The target was the signal transduction histidine-protein kinase BarA.

Target sequence: MTKKRILIIDDDPRNIFALTATLRAKSFECISCLSAEEALKKLESEDVFDAILIDMMMPEMDGYEAIPLIKKIPARKDVLLIAVTAQAMVGDKEKCLAAGADDYISKPIDVDKMLAALDTI

Starting minibinder: QLSEEEQRKYLLQIFKNLYKILKDGKASKKFLKKFEKLLDKYEKDGDFDEFYDFVEKFFEKYYDQ

Backbone model:
Amino acid sequence: MTKKRILIIDDDPRNIFALTATLRAKSFECISCLSAEEALKKLESEDVFDAILIDMMMPEMDGYEAIPLIKKIPARKDVLLIAVTAQAMVGDKEKCLAAGADDYISKPIDVDKMLAALDTI
Amino acid sequence: QLSEEEQRKYLLQIFKNLYKILKDGKASKKFLKKFEKLLDKYEKDGDFDEFYDFVEKFFEKYYDQ
């Protein structure tokens, strides 16, 4: 079986590194983008992605703007999309889901919860 | 936005979980001892680059990019 491929969208290279290292240790393949705009271009390609991890707080285009645009790409509407948010206040989950996220994870990330969400693919 | 202190705590939590995963996997006891030492150092001084370089060498050796 081929490795499942995860797209990581986060403007901080340290976040990308930490998540990539963790997911690679669990036999995932990782591709990363430093912005929502870069991610949208890559998601229009023929590349296979089994899931998307997207940080909600990014400069220029944030996750709340990006997620609906990602879901409008026909090949990506059914790809598991997990929002990563620093704000776990009342209403933040509902806002992520309303934007089109399939699940959400608050920071600091519970790695076991992240891996469990990815296990559904 | 996270403060630098909050960002450090966030990354530390991920790296502590990475340590557990690597302990159950391919990593040697020698590597794990140094991982733990450098993670403690990162917690104290915030020098991400040294920790990054150490972990990247492990993945280049065992997981290929």

All structures and binding outcomes here were computational predictions, and none was measured.

Variant 1 made the binder edits p.Gln7Met and p.Phe15Val, both in helix 1. Gln7 had hydrogen-bonded to target Asp12 and Asn15, and Phe15 had rested against target Phe17 and Ala18. Predicted affinity was lower than for the starting design, which remained the current lead. Met7 lay against target Arg14 without those hydrogen bonds, and Val15 made no lasting contact. Valine may have been too short to reach the nonpolar patch, though either edit could have contributed.

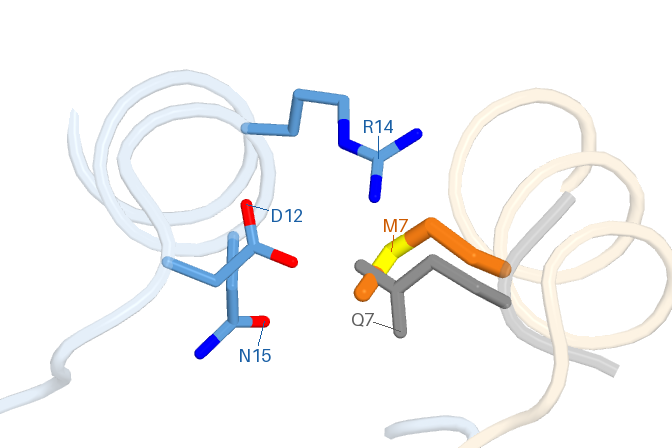
Binder edit p.Gln7Met beside target Asp12, Arg14 and Asn15, with the old side chain gray, the new one orange and target residues blue. Here and below, any dashes link polar atoms that lie close in one sampled model; the text goes by what most predictions agree on, which may be fewer bonds.

Variant 2 combined p.Glu4Ala and p.Asn17Leu in helix 1. Glu4 had formed a salt bridge with target Arg14, and Asn17 had touched target Val111. Predicted affinity was essentially unchanged, and neither edit was kept. Ala4 lost the bridge and binder Tyr63 left target Ala25, while Leu17 reached target Thr22, Val111 and Leu115. The added packing may have offset the losses, or none of these contacts mattered much.

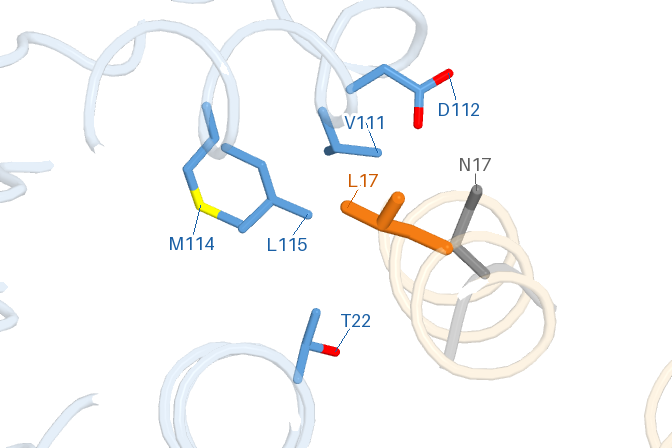
Binder edit p.Asn17Leu near target Thr22, Val111 and Leu115.

Variant 3 paired p.Tyr10Asn in helix 1 with p.Tyr63His in helix 3. Tyr10 had lain against target Asn15, Lys107, Pro108 and Ile109, and Tyr63 against target Arg24 and Ala25. The pair was predicted to boost binding and became the current lead. Asn10 hydrogen-bonded to the backbone of target Ile109, binder Gln13 gained a bond to the backbone of target Pro108, and binder Gln13 and Ile14 both settled against Ile109. His63 only grazed target Arg24. A smaller, polar residue at position 10 plausibly let the helix fit this target loop better, although that edit was not tested alone.

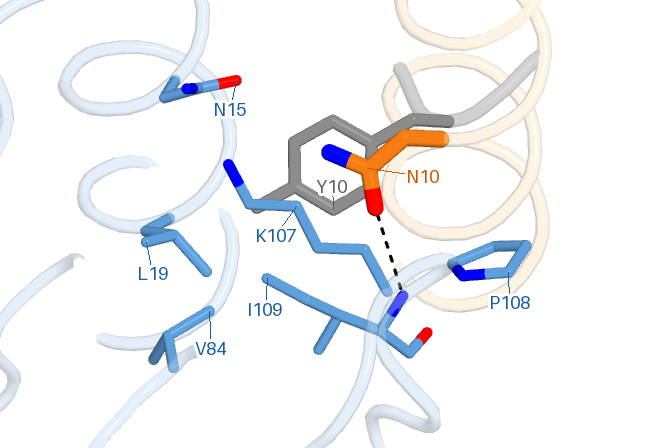
Binder edit p.Tyr10Asn with target Asn15, Lys107, Pro108 and Ile109.

Variant 4 introduced p.Ile14Phe and p.Leu18Ile in helix 1. Ile14 had sat among target Ala18, Leu19, Ile109 and Val111, and Leu18 against target Ala21. Predicted affinity was much lower, so the current lead stood. Both new residues kept those partners, and Ile18 added target Thr22, but binder Asn10 lost target Lys107 and binder Gln13 lost target Pro108. The bulkier ring or the altered branching may have shifted the helix against the loop.

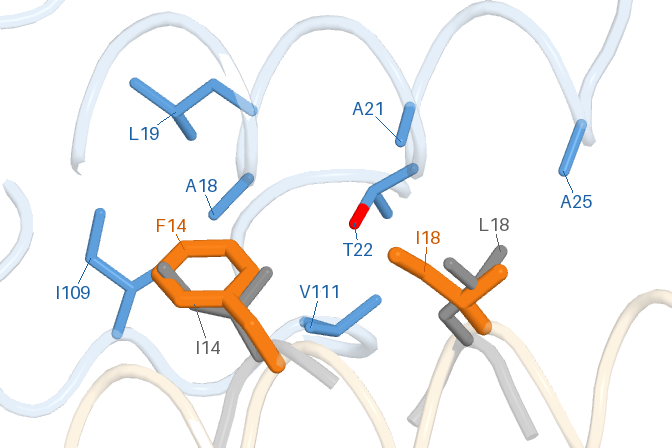
Binder edits p.Ile14Phe and p.Leu18Ile among target Ala18, Leu19, Ala21, Thr22, Ile109 and Val111.

Variant 5 carried p.Asn10Tyr and p.Gln13Asp. Both old residues had hydrogen-bonded to the target backbone, Asn10 at Ile109 and Gln13 at Pro108 and Ile109. The edits were predicted to diminish binding and were dropped. Tyr10 covered the loop without a hydrogen bond, Asp13 scarcely reached it, and binder Ile14 lost target Ile109 and Val111. Giving up the backbone bonds was a likely cost.

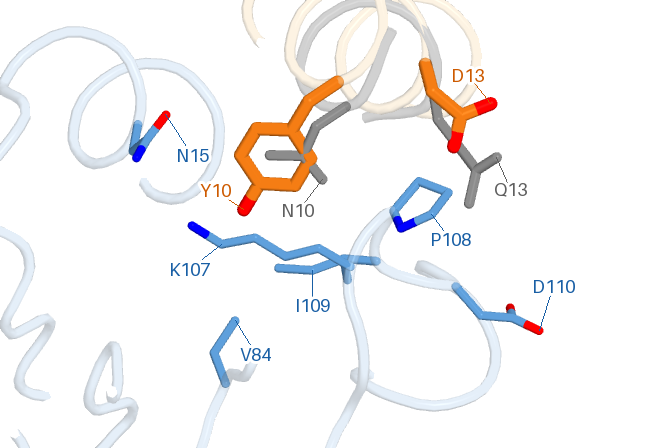
Binder edits p.Asn10Tyr and p.Gln13Asp beside target Lys107, Pro108 and Ile109.

Variant 6 altered helix 3 with p.Phe58Tyr and p.Phe59Val. Phe58 had made no consistent target contact, whereas Phe59 had touched target Ala21 and Arg24. Predicted binding stayed about level, and the current lead was retained. Tyr58 also stayed off the target, and Val59 kept only Ala21, suggesting that a ring at position 59 was dispensable here.

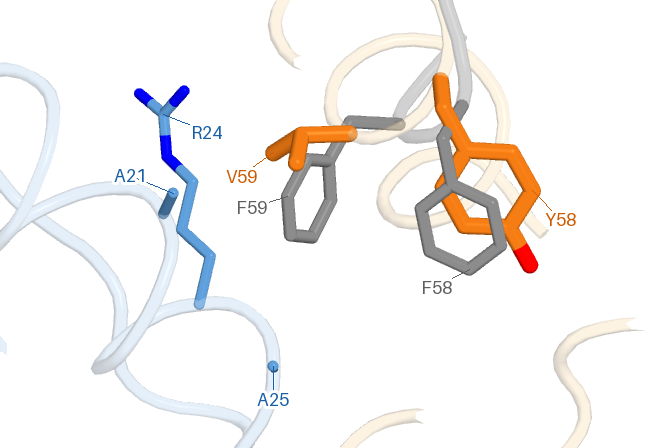
Binder edits p.Phe59Val and p.Phe58Tyr with target Ala21, Arg24 and Ala25.

Variant 7 joined p.Leu18Ile with p.Ile21Leu in helix 1. Leu18 had contacted target Ala21, and Ile21 target Ala25 and Lys26. Predicted affinity fell sharply, and both edits were discarded. Those contacts persisted and Ile18 again added target Thr22, but binder Gln13 stopped packing against target Ile109 and binder Ile14 lost target Val111. The edit shared with variant 4 cast suspicion on branching near the backbone at position 18, without isolating it.

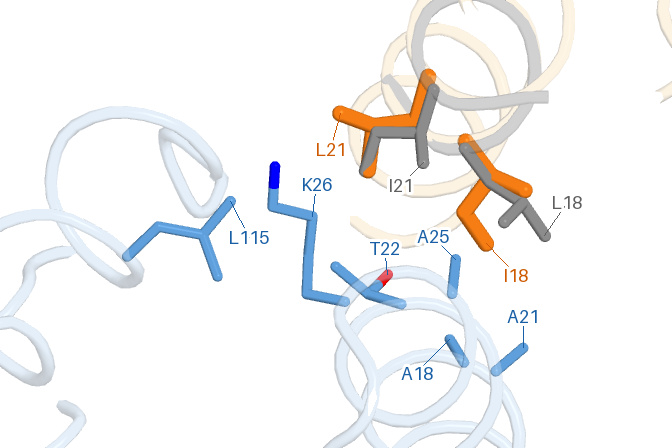
Binder edits p.Ile21Leu and p.Leu18Ile near target Ala21, Thr22, Ala25 and Lys26.

Variant 8 tested p.Asn10Trp and p.Leu11Thr in helix 1. Asn10 had bonded to the backbone of target Ile109, and Leu11 had leaned on target Arg14. This combination was predicted to diminish binding greatly and was not kept. Trp10 spread over the loop without that bond, and Thr11 only brushed Arg14. Binder Gln7 and Gln13 lost hydrogen bonds to target Asp12 and Pro108, respectively. A new salt bridge from binder Glu56 to target Arg24 apparently could not compensate.

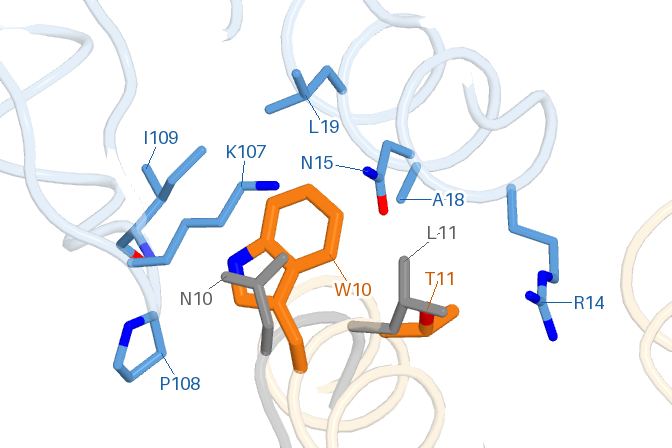
Binder edits p.Asn10Trp and p.Leu11Thr with target Arg14, Asn15, Pro108 and Ile109.

Variant 9 combined p.Leu18Gln and p.Phe59Val. Both old residues had touched target Ala21, and Phe59 also target Arg24. Predicted affinity was far lower, leaving the current lead in place. Gln18 hydrogen-bonded to the backbone of Ala21, while Val59 merely skimmed Arg24. Because Val59 had been tolerated in variant 6, the likelier cause was glutamine, whose new bond may not have repaid the cost of burying a polar group.

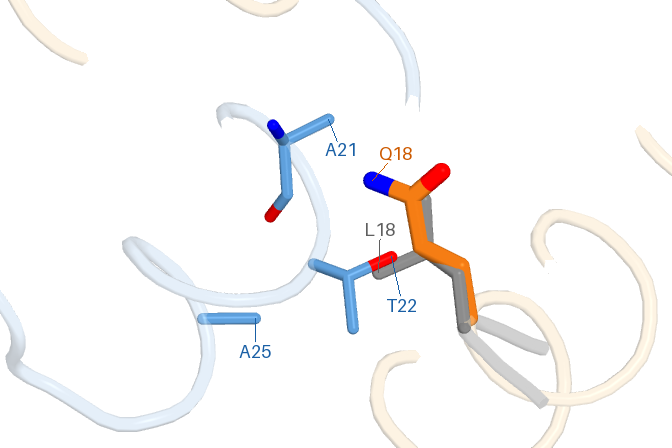
Binder edit p.Leu18Gln beside target Ala21, Thr22 and Ala25.

Variant 10 made the edits p.Gln7Asp and p.Asn10Tyr. Gln7 had hydrogen-bonded to target Asp12 and Asn15, and Asn10 to the backbone of target Ile109. Predicted affinity dropped steeply, and the pair was set aside. Asp7 formed a salt bridge with target Arg14 but sat near the negative Asp12. Tyr10 again lacked the backbone bond, and binder Gln13 lost its bond to target Pro108. Charge repulsion and a poorer loop fit may both have contributed.

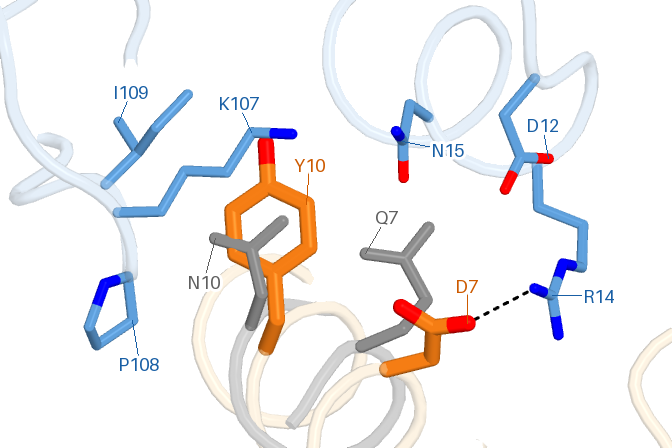
Binder edits p.Asn10Tyr and p.Gln7Asp with target Asp12, Arg14, Pro108 and Ile109.

Variant 11 paired p.Leu2Met, in the binder's opening loop, with p.Leu11Tyr. Leu2 had touched target Ala86 and Lys107, and Leu11 target Arg14. The edits were predicted to diminish binding markedly and were dropped. Met2 kept the same partners. Tyr11 bonded to target Asp12 and lay against target Arg14 and Asn15, while binder Gln7 lost its hydrogen bonds. The large ring may have crowded this polar corner.

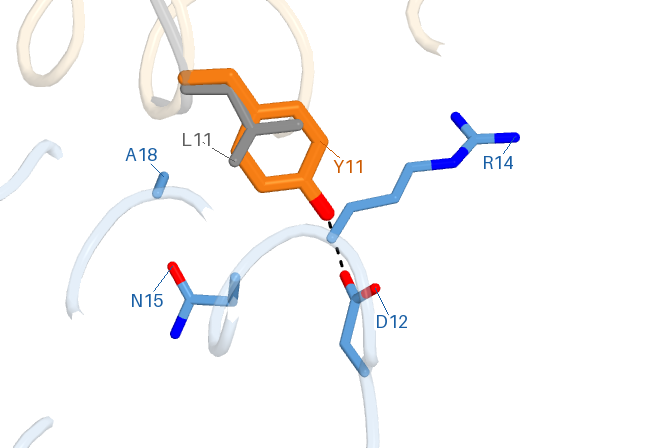
Binder edit p.Leu11Tyr near target Asp12, Arg14 and Asn15.

Variant 12 introduced p.Gly25Lys in helix 1 and p.Tyr52Lys in helix 3. Gly25 had made no stable target contact, and Tyr52 had rested on target Phe17. Predicted affinity was higher, and this variant became the current lead. Lys25 hydrogen-bonded to the backbone of target Ala25, while Lys52 still met Phe17, presumably through its hydrocarbon stem. The added bond or lysine's greater helix propensity than glycine could have helped, but the two edits were not separated.

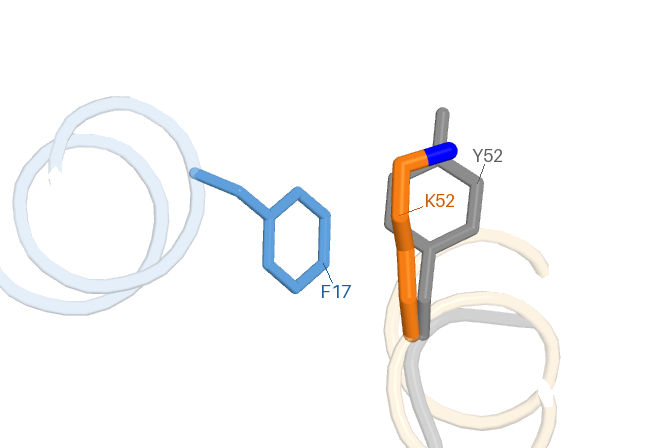
Binder edit p.Tyr52Lys beside target Phe17.

Variant 13 carried p.Gln7Lys and p.Gln13Ser. Gln7 had bonded to target Asp12 and Asn15, and Gln13 to the backbone of target Pro108 and Ile109. Predicted affinity hardly moved, so the current lead stayed. Lys7 lost the hydrogen bonds and approached the positive target Arg14, while Ser13 preserved the bond to Ile109. The contacts did not explain this tolerance well, but neither glutamine appeared indispensable.

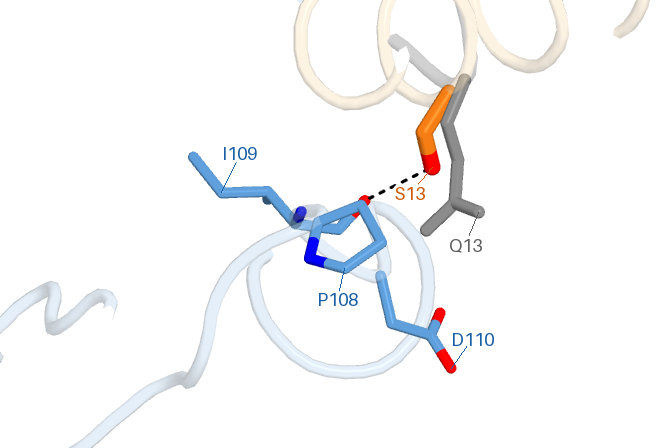
Binder edit p.Gln13Ser with target Pro108, Ile109 and Asp110.

Variant 14 tested p.Leu11Gly with p.Phe48Leu, the latter in helix 3. Both old residues had lain against target Arg14, and Phe48 also against target Phe17. Predicted affinity was lower, and neither edit was carried forward. Leu48 kept both partners, but Gly11 lost contact, and binder Asn10 left target Lys107. Although binder Gln7 now touched Arg14, the smaller side chains may have packed less well, or glycine may have loosened the helix.

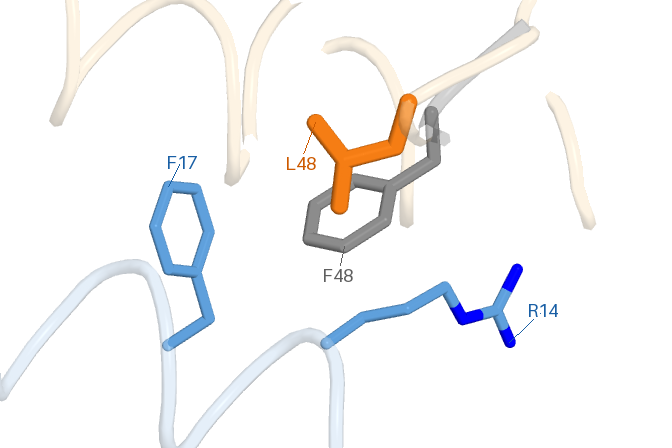
Binder edit p.Phe48Leu near target Arg14 and Phe17.

Variant 15 changed the binder's N-terminal end with p.Gln1Ile and p.Glu4Tyr. Gln1 had touched target Met57, and Glu4 had paired with target Arg14. The edits were predicted to diminish binding and were discarded. Neither new residue held a target contact. Since variant 2 had lost the same salt bridge without a net penalty, that loss alone was an uncertain explanation.

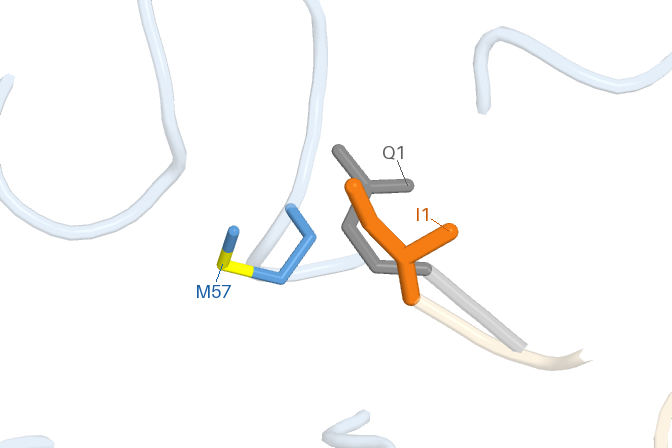
Binder edit p.Gln1Ile with target Met57.

Variant 16 combined p.Asn10Trp and p.Ile21Asp. Asn10 had engaged target Lys107, Pro108 and Ile109, and Ile21 target Ala25 and Lys26. Predicted affinity was much lower, and the current lead held. Asp21 traded its packing for a salt bridge with Lys26. Trp10 covered the loop, but neither it nor binder Gln13 bonded to the backbone there. Bulk at position 10 again seemed disruptive, with lost nonpolar contact at position 21 a possible further cost.

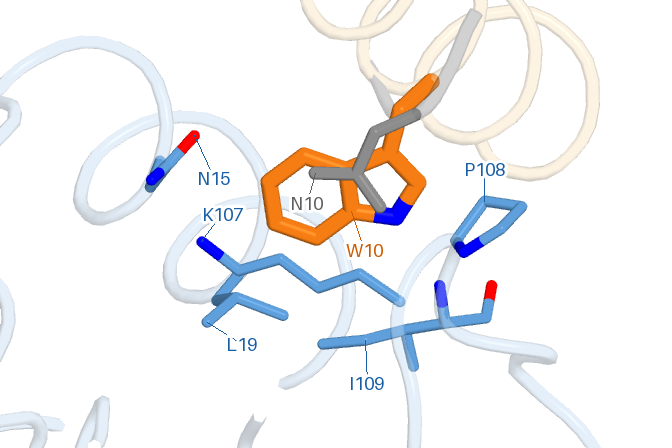
Binder edit p.Asn10Trp beside target Asn15, Lys107, Pro108 and Ile109.

Variant 17 made the edits p.Phe15Tyr and p.Asn17Trp. Phe15 had contacted target Phe17 and Ala18, and Asn17 target Val111. The pair was predicted to diminish binding severely and was not kept. Tyr15 retained the same partners, and Trp17 added target Asp112, so the contacts offered no clear explanation. A buried hydroxyl or an oversized indole ring remained possible causes.

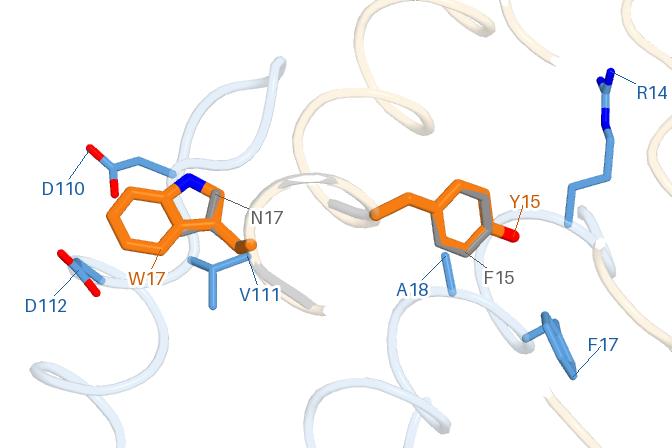
Binder edits p.Asn17Trp and p.Phe15Tyr with target Phe17, Ala18, Val111 and Asp112.

The best design overall was variant 12, carrying p.Tyr10Asn, p.Gly25Lys, p.Tyr52Lys and p.Tyr63His. Its predicted affinity was far higher than that of the starting design, and its interface was modelled with confidence.

Final minibinder: QLSEEEQRKNLLQIFKNLYKILKDKKASKKFLKKFEKLLDKYEKDGDFDEFKDFVEKFFEKYHDQ

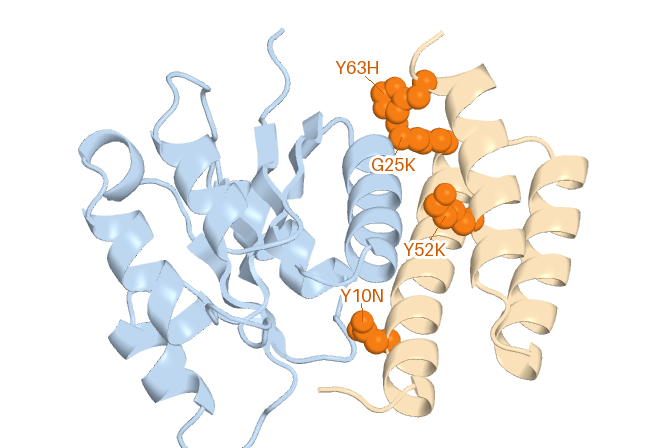
The final complex, with the target pale blue, the binder pale orange and side chains that differ from the start as orange spheres.

The predictions favored a binder whose first helix hydrogen-bonded to the backbone of the target loop at Pro108 and Ile109. That meant a compact, polar Asn10 and a polar residue at position 13, where glutamine or serine served. Along the target helix they favored nonpolar binder side chains: Leu11 on target Arg14, Ile14 among target Ala18, Leu19, Ile109 and Val111, Phe15 on target Phe17, Leu18 on target Ala21, and Ile21 on target Ala25 and Lys26. Binder Lys25 added a backbone bond, while binder Phe48, Lys52, Val55 and Glu56 surrounded target Phe17. Binder positions 4, 7, 17 and 59 tolerated some substitutions.

The changes to avoid, on these predictions, were aromatic rings at binder positions 10, 11 and 14, very small residues at 11, isoleucine or glutamine at 18, and aspartate at 7, 13 or 21. Each preference was inferred from paired edits. A new salt bridge or hydrogen bond did not raise predicted affinity when the same variant gave up established packing or bonds to the target loop.